# Substitutions in a minibinder against CutA

The target was the bacterial divalent-cation tolerance protein CutA.

Target sequence: MKNSFVTVFCTVPDAKTGRKIAKALVKSRLAACVNIISGINSIYIWDGKLCDDAENLLVIKTRGSLFGELAEKIKQNHPYATPEIICLPIINGNKEYLKWLAHNT

Starting minibinder, 90 residues: NSGLSDEQQSAMLQRQIDALEEQQAAKHAVLDKQLAEAEGRGDKAGAAYVKEQLNQVRRYYIRLIATLQRRQKAVQERMDRAAGIAPPRR

A model of the two together, with the target as the first chain:
Amino acid sequence: MKNSFVTVFCTVPDAKTGRKIAKALVKSRLAACVNIISGINSIYIWDGKLCDDAENLLVIKTRGSLFGELAEKIKQNHPYATPEIICLPIINGNKEYLKWLAHNT
Amino acid sequence: NSGLSDEQQSAMLQRQIDALEEQQAAKHAVLDKQLAEAEGRGDKAGAAYVKEQLNQVRRYYIRLIATLQRRQKAVQERMDRAAGIAPPRR
């Protein structure tokens, strides 16, 4: 896990927040790349009510060993009390891309 | 700070956080330039050294900002309770 790469998903309420977080992560080398996907709908129950929110999804590529620092940096820049920050292992990838990922983190 | 209102404390903490983020960005800009220079001349040991300095700067500022944000959150929770505002969602 520590020498592996991961994709981290994080939802944000709007594009401005998404760009702020993405830039903070890349400039500090906590992530090699962040994709920002607009136009998602988040459907969930909160406080007994059905919610349907327009949000943005961050798709973040980084090292597994950086997850703790990355999550803290996201929390520092995220308006939610409990932001969605979940990670999935990259079990395989294009070798040159993974080398680039390692170089930039 | 003794004698400051909750609103004034919150504003002061935000200014301190902003200043730290600006300091961090400036240090990263210098180090990123040094990294590019070391890489451009093929200096692998120098590039590795600069990358470690970037890591140290990042860790330092993450910890420092987290301390101020915990204080700011406590102040914000006090102000929210006084105003009858429900805790934030998600």
């Amino acid at each position: 896990m520590k020498n592996s790469f991961v994709t981290v998903f994080c939802t944000v309420p709007d594009a401005k927040t998404g760009r702020k977080i993405a830039k903070a992560l890349v400039k500090s080398r906590l992530a090699a790349c962040v994709n920002i996907i607009s136009g998602i709908n988040s459907i969930y129950i909160w406080d007994g009510k059905l919610c349907d929110d327009a949000e943005n999804l961050l798709v973040i590529k980084t090292r597994g060993s950086l997850f703790g620092e990355l999550a803290e940096k996201i929390k520092q820049n995220h308006p939610y009390a409990t932001p969605e920050i979940i990670c999935l292992p990259i079990i395989n990838g294009n070798k040159e891309y993974l080398k680039w990922l390692a170089h930039n983190t | 700070n003794s004698g400051l209102s909750d609103e004034q404390q919150s504003a002061m903490l935000q200014r301190q956080i902003d200043a730290l983020e600006e300091q961090q960005a400036a240090k990263h800009a210098v180090l990123d330039k040094q990294l590019a220079e070391a890489e451009g001349r093929g200096d692998k040991a120098g590039a590795a050294y600069v990358k470690e300095q970037l890591n140290q700067v990042r860790r330092y500022y993450i910890r420092l900002i987290a301390t101020l944000q915990r204080r700011q959150k406590a102040v914000q929770e006090r102000m929210d309770r006084a105003a009858g505002i429900a805790p934030p969602r998600r």

All structures and binding effects described here were predicted by computation, and none was measured.

## The binder's helices and tail

Round 1 made K51→Y and A66→K in the binder's second helix. The starting design had no reliable placement on CutA, so none of its residues could be assigned contacts. The pair was flagged as probably indistinguishable from the start in predicted binding. It could not be placed either, and neither substitution was kept.

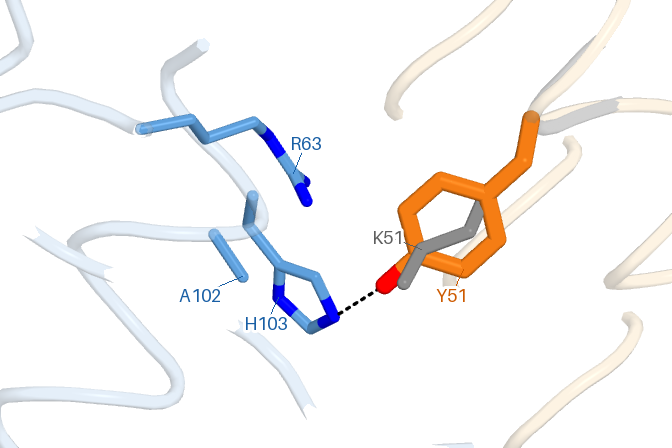
Binder K51→Y near target R63, A102 and H103, with the old binder overlaid on the new pose, the old side chain gray, the new one orange and target residues blue. Dashes in these pictures mark polar contacts in a single prediction; the discussion ignores those that don't recur across predictions.

Round 2 combined H28→R in the first helix with R90→I at the tip of the C-terminal tail. Predicted engagement of the target waned relative to the start. The variant's position was uncertain, leaving no contacts to explain the loss.

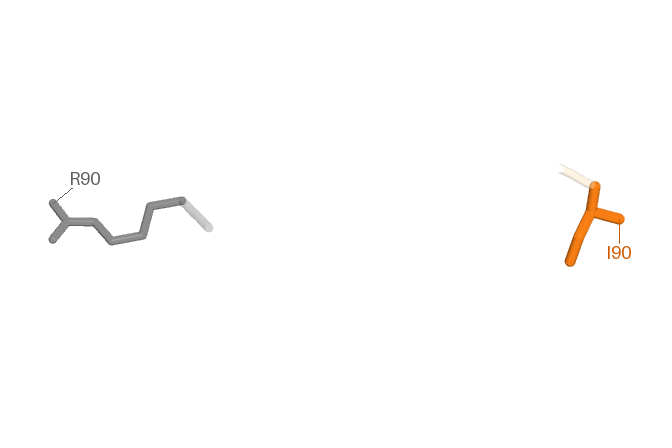
Binder R90→I in an overlay, with no target residue near enough to draw.

Round 3 paired H28→N with I62→V, which shortened a hydrophobic side chain in the second helix. The variant's computed affinity probably stayed level with that of the start, and its binding mode remained unresolved.

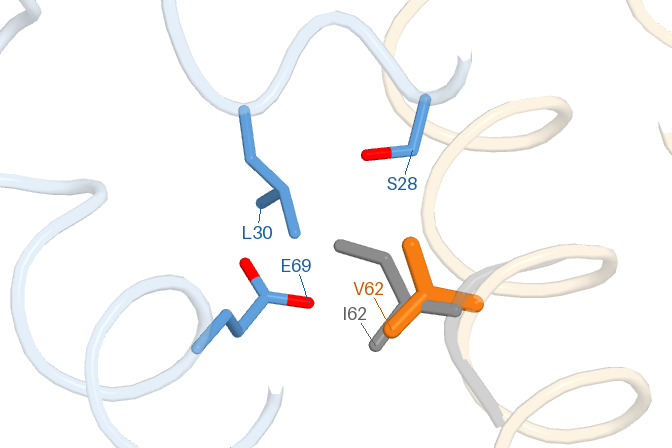
Binder I62→V in an overlay, with target S28, L30 and E69.

Round 4 removed a negative charge from the first helix with D32→Q and a positive charge from the tail with R89→F. One would have expected this variant to bind more weakly than the start. No dependable structure showed why.

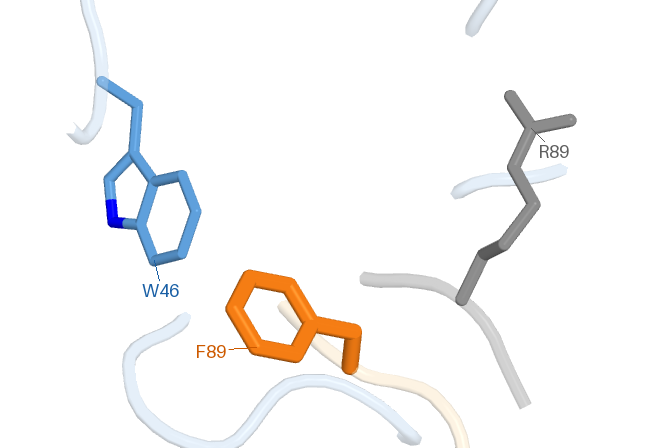
Binder R89→F in an overlay, with target W46.

Round 5 put an aromatic ring on the second helix with Q69→F and an acid in the tail with P88→E. The prediction flagged this pair as probably looser than the start, again without settling where it sat.

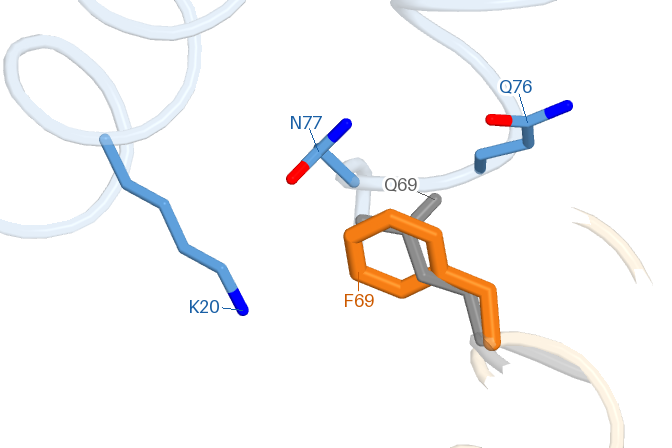
Binder Q69→F in an overlay, with target K20, Q76 and N77.

Round 6 replaced both tail arginines, through R89→V and R90→N. Modelled engagement weakened, and the pose stayed uncertain. Every variant so far that had lost a tail arginine had fared worse, which hinted that these side chains were useful, although none had been changed alone.

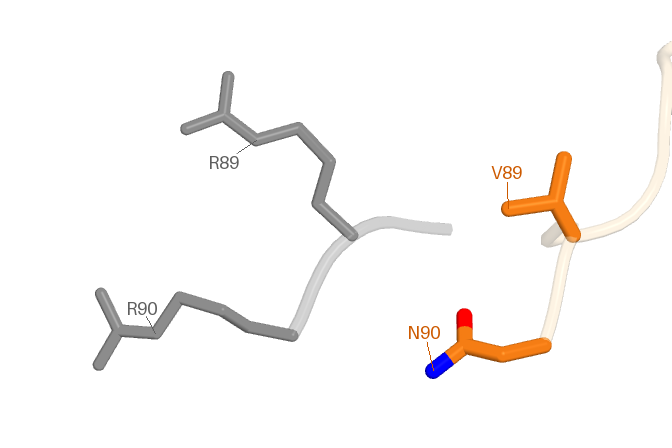
Binder R89→V and R90→N in an overlay, with no target residue within drawing distance.

Round 7 shortened an amide in the first helix with Q24→N and reversed a charge in the second with K51→E. Predicted affinity probably sank below that of the start, with no trustworthy contacts to account for it. The starting sequence was still the best design so far.

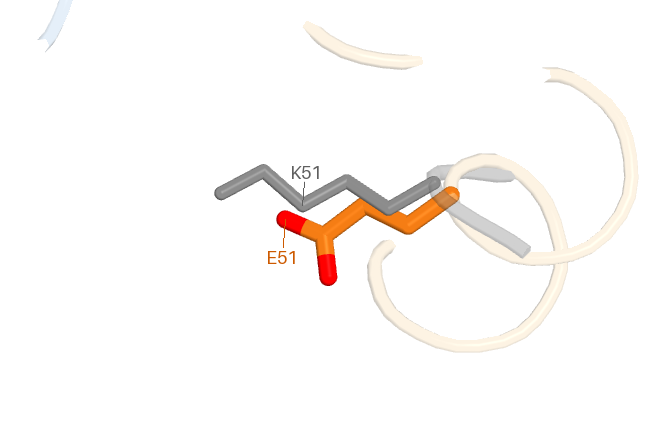
Binder K51→E in an overlay, with no target residue close enough to show.

## The polar faces of the helices

Round 8 made the single substitution Q69→D, replacing a second-helix glutamine whose partners were unknown. One would have expected the variant to bind far more tightly than the start, and it became the best design so far.

The binder now took a well-defined position. Its D69 formed a salt bridge with target K73, lay against target Q76 and hydrogen-bonded to target N77. Aspartate holds a negative charge close to the backbone and accepts hydrogen bonds, which plausibly suited a target helix presenting a lysine beside amides. Because nothing else had changed, the gain belonged to this substitution.

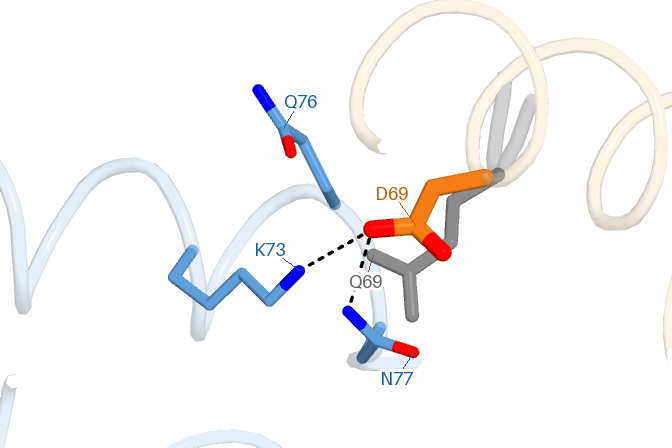
Binder Q69→D with target K73, Q76 and N77, the old binder overlaid on the new pose.

Round 9 tried E21→D and Q24→Y in the first helix. Binder E21 had rested against target K27 in a salt bridge, and binder Q24 had hydrogen-bonded to the backbone of target S28. The pair was flagged as probably far looser in predicted binding than the best design so far, and was dropped. The variant could no longer be placed reliably. The shorter acid may have fallen short of the lysine, or the tyrosine may have crowded the target, but these effects could not be separated.

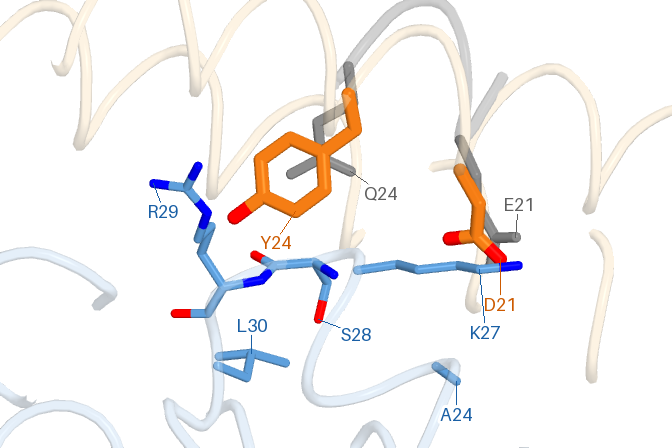
Binder E21→D and Q24→Y laid onto the earlier pose, with target K27, S28, R29 and L30.

Round 10 made I65→D in the second helix, where the isoleucine had only grazed target K73. Predicted engagement persisted essentially unchanged, so I65 stayed. The aspartate formed a salt bridge with target K73, while binder L35 gained contact with target H103. Since binder D69 already paired with that lysine, another acid perhaps added too little to outweigh the cost of shedding its water.

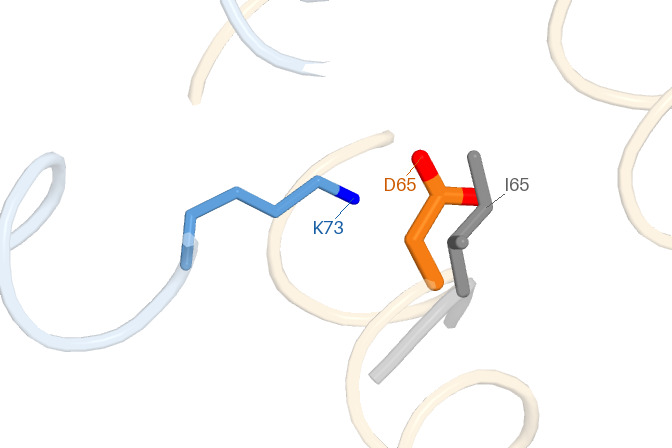
Binder I65→D beside target K73.

## The tail and the second helix

Round 11 made the tail aromatic with R89→W and R90→Y. Binder R89 had lain against target Y44, W46 and C51, hydrogen-bonding to that tyrosine and pairing with target D53. Binder R90 had contacted target Y44, W46 and Y80, formed a salt bridge with target E55, and made main-chain hydrogen bonds with target A81 and T82.

The variant's computed affinity probably fell far below that of the best design so far, and the arginines were retained. No dependable pose remained. Arginine can both lie flat on an aromatic ring and pair with an acid, so a likely reading was that this mixed aromatic and acidic patch needed more than neutral rings could offer.

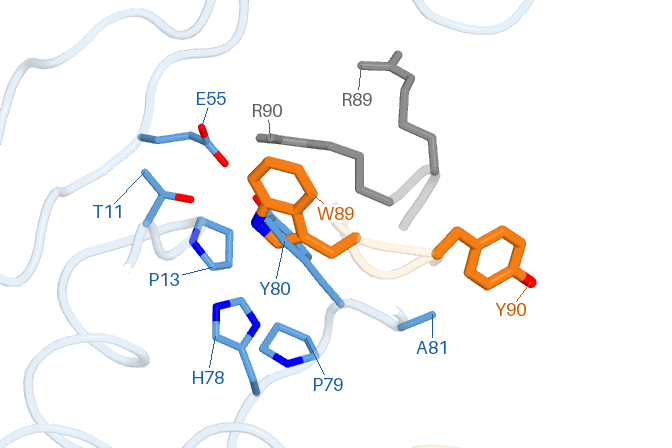
Binder R89→W and R90→Y laid onto the earlier pose, with target E55, P79, Y80 and A81 among the residues drawn.

Round 12 combined K73→R in the binder's second helix with P88→E in its tail. The binder's own K73 had hydrogen-bonded to the backbone of target K75 and H78, and its P88 had rested on target P79 and Y80. One would have expected much weaker binding than with the best design so far, and the pair was discarded.

Binder R73 kept only the bond to target K75, and binder E88 merely brushed target A81. Although binder I62 gained contact with target E69, binder D69, R89 and R90 lost their links to target N77, C51 and W46, respectively. An acid in place of proline may have unsettled the tail, but P88→E was not tested alone here or in round 5.

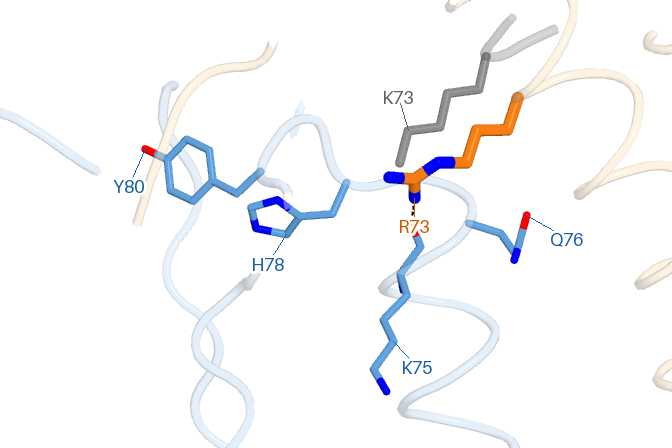
Binder K73→R with target K75, Q76, H78 and Y80.

Round 13 made D69→G, removing the side chain that had engaged target K73, Q76 and N77. The prediction flagged it as probably far looser than the best design so far, so D69 stayed. The defined pose disappeared, supporting the idea that the aspartate anchored the binder. Glycine's flexibility may also have weakened the helix.

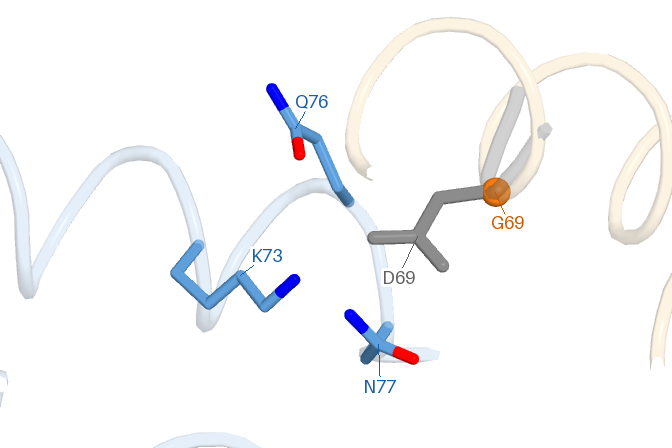
Binder D69→G laid onto the earlier pose, with target K73, Q76 and N77.

## Where binder and target helices meet

Round 14 placed tyrosines in the first helix through E21→Y and D32→Y. The acids had formed salt bridges with target K27 and R29, respectively. Modelled engagement held about steady, and the best design so far was unchanged.

Binder Y21 lay against target K27 and S28 and hydrogen-bonded to target K73, while binder Y32 contacted target H103 and bonded to its backbone. Binder Q24 gained packing with target S28, but binder R90 lost its main-chain bond to target T82. The new interactions apparently just repaid those given up.

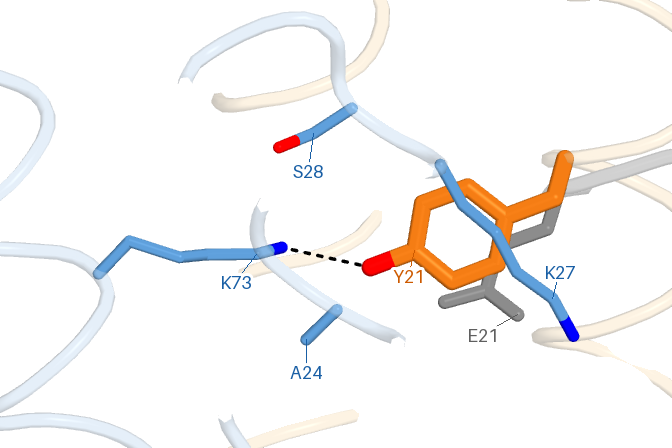
Binder E21→Y with target A24, K27, S28 and K73.

Round 15 introduced E39→N in the first helix and A66→N in the second. Binder E39 had hydrogen-bonded to target H103, and binder A66 had scarcely reached target Q76. Predicted affinity probably sank far below that of the best design so far, and neither was kept.

Binder N39 only skimmed target H103. Binder N66 gained a hydrogen bond to target K73, yet binder R89 lost its contacts with target Y44 and C51. The new bond seemingly could not offset these losses, though it was unclear which substitution had disturbed the tail.

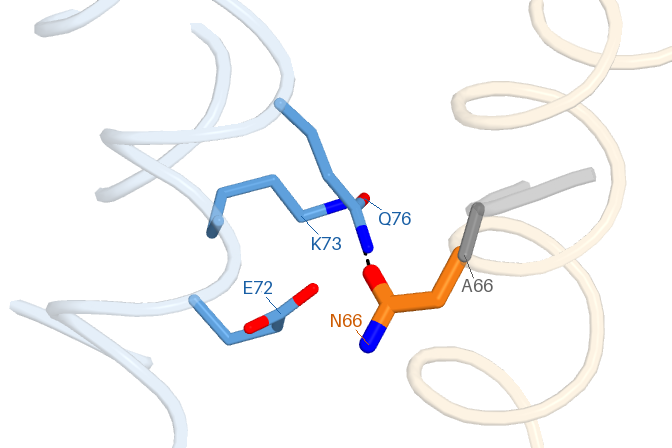
Binder A66→N with target E72, K73 and Q76.

Round 16 put a phenylalanine on each helix, with H28→F and I62→F. Binder H28 had leaned on target R29, and binder I62 on target L30. One would have expected this variant to bind more tightly than the best design so far, and both substitutions were carried forward.

Binder F28 covered target S28 and R29, while binder F62 reached target L30, E69 and E72. Elsewhere, binder K73 gained contact with target Q76, binder E21 and R58 lost packing with target K27 and R29, respectively, and binder R89 lost its hydrogen bond to target Y44. Even charged side chains have nonpolar stems, and the broad rings probably buried more of that surface. The credit belonged to the pair.

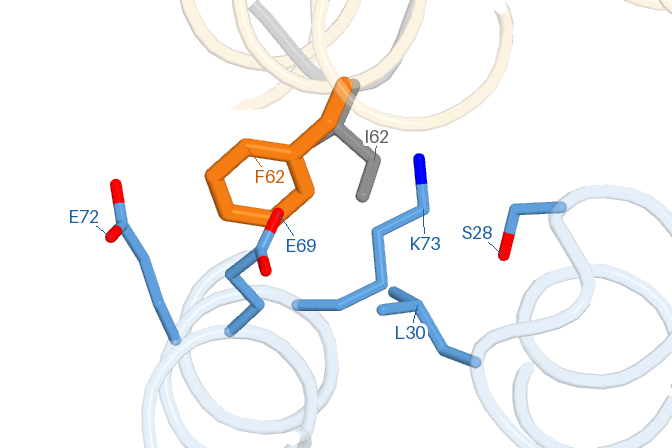
Binder I62→F with target S28, L30, E69, E72 and K73.

## The target helix around Q76 and its adjoining loop

Round 17 combined A66→I in the second helix with P88→K in the tail. Binder A66 had no consistent partner in this design, while binder P88 had sat against target P79 and Y80. The pair was flagged as probably tighter in predicted binding, and it became the best design so far.

Binder I66 nestled against target E72, K73 and Q76. Binder K88 kept contact with target Y80 and made a main-chain hydrogen bond with target A81, as binder R89 now did with target T82. In exchange, binder D69 lost packing with target Q76, and binder K73 lost its bond to target H78. Isoleucine plausibly filled space that alanine had left empty. Replacing proline, which has no backbone NH and restricts the chain, may also have let the tail align with the target loop. Neither effect was isolated.

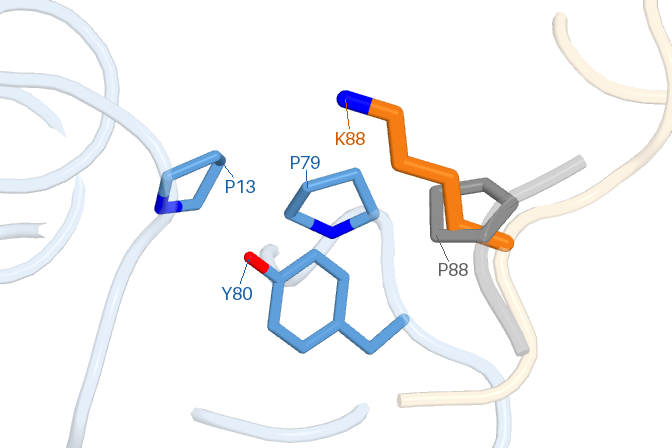
Binder P88→K with target P13, P79 and Y80.

Round 18 made K73→Q in the binder's second helix, where the lysine had bonded to the backbone of target K75 and touched target Q76. Predicted engagement persisted at about the same level, so the lysine stayed. Glutamine preserved these contacts and added a hydrogen bond to the backbone of target H78. A positive charge thus seemed unnecessary here, perhaps because a neutral donor could serve the same backbone.

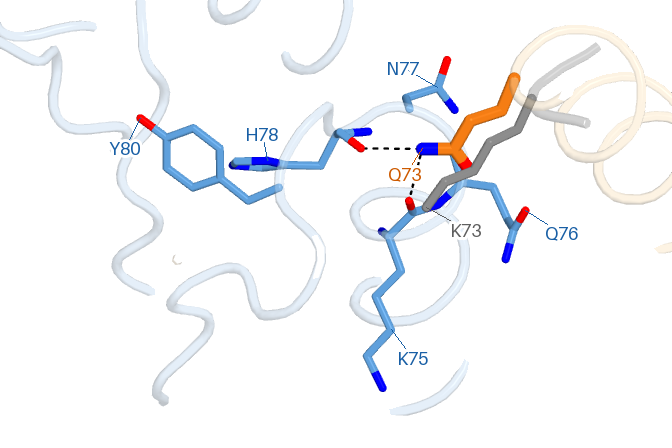
Binder K73→Q with target K75, Q76, N77, H78 and Y80.

Round 19 made F28→Q in the first helix and I66→A in the second. Binder F28 had covered target S28 and R29, and binder I66 had contacted target E72, K73 and Q76. The variant's computed affinity probably dropped far below that of the best design so far, and it was set aside.

Binder Q28 hydrogen-bonded to the backbone of target K27, while binder A66 hardly reached target Q76. Binder F62 lost target L30, and binder D69 lost its salt bridge to target K73, which paired instead with binder E21 as that acid left target K27. Binder E39 bonded to target H103, but binder K51 came near the like-charged target R29. Removing the hydrophobic side chains together appeared to have shifted the helices across the target.

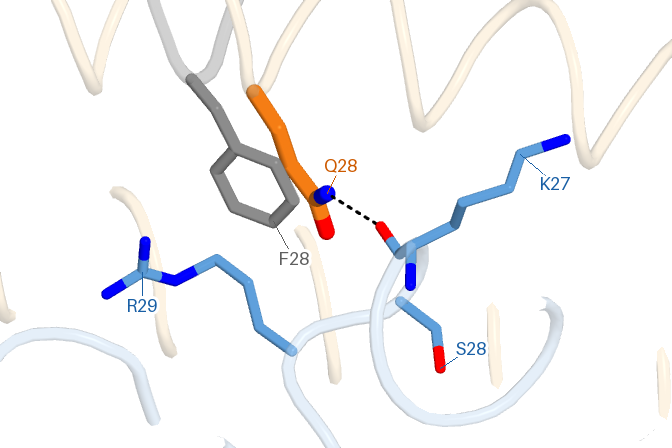
Binder F28→Q with target K27, S28 and R29.

## The whole interface

The best design overall came from round 17 and carried H28→F, I62→F, A66→I, Q69→D and P88→K. It had a confidently modelled interface and was predicted to bind far better than the start.

Final sequence: NSGLSDEQQSAMLQRQIDALEEQQAAKFAVLDKQLAEAEGRGDKAGAAYVKEQLNQVRRYYFRLIITLDRRQKAVQERMDRAAGIAPKRR

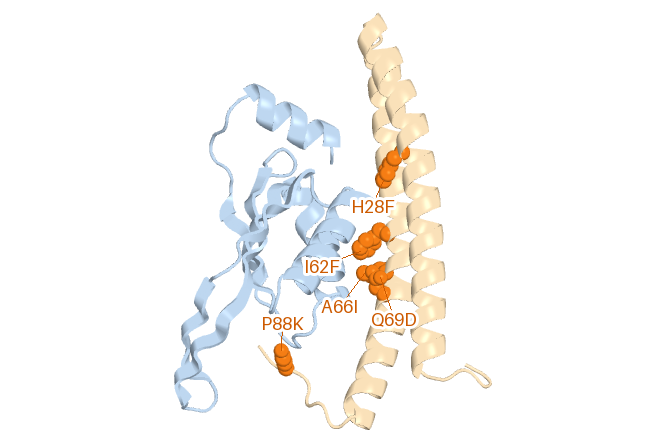
The final complex, with the target pale blue, the binder pale orange and side chains that differ from the start as orange spheres.

The predictions most clearly favored aspartate at binder position 69, facing target K73 and N77. Around it they favored hydrophobic bulk: binder F28 against target S28 and R29, binder F62 against target L30, E69 and E72, and binder I66 against target E72, K73 and Q76. In the tail they favored K88 and R89 bonding through their backbones to target A81 and T82, with binder R89 on target W46 and binder R90 on target Y44, paired with target E55 and E84. These hydrophobic and tail preferences all rested on paired substitutions.

Binder E21, D32, R58 and R70 supplied further salt bridges, to target K27, R29, E69 and E72, respectively. There was some latitude, since tyrosines at binder positions 21 and 32 together, aspartate at 65 or glutamine at 73 made little predicted difference. The predictions argued against removing binder D69, replacing the tail arginines or stripping the hydrophobic side chains from 28 and 66. They also disfavored the variants with glutamate at 88, with asparagines at 39 and 66, or with aspartate at 21 beside tyrosine at 24.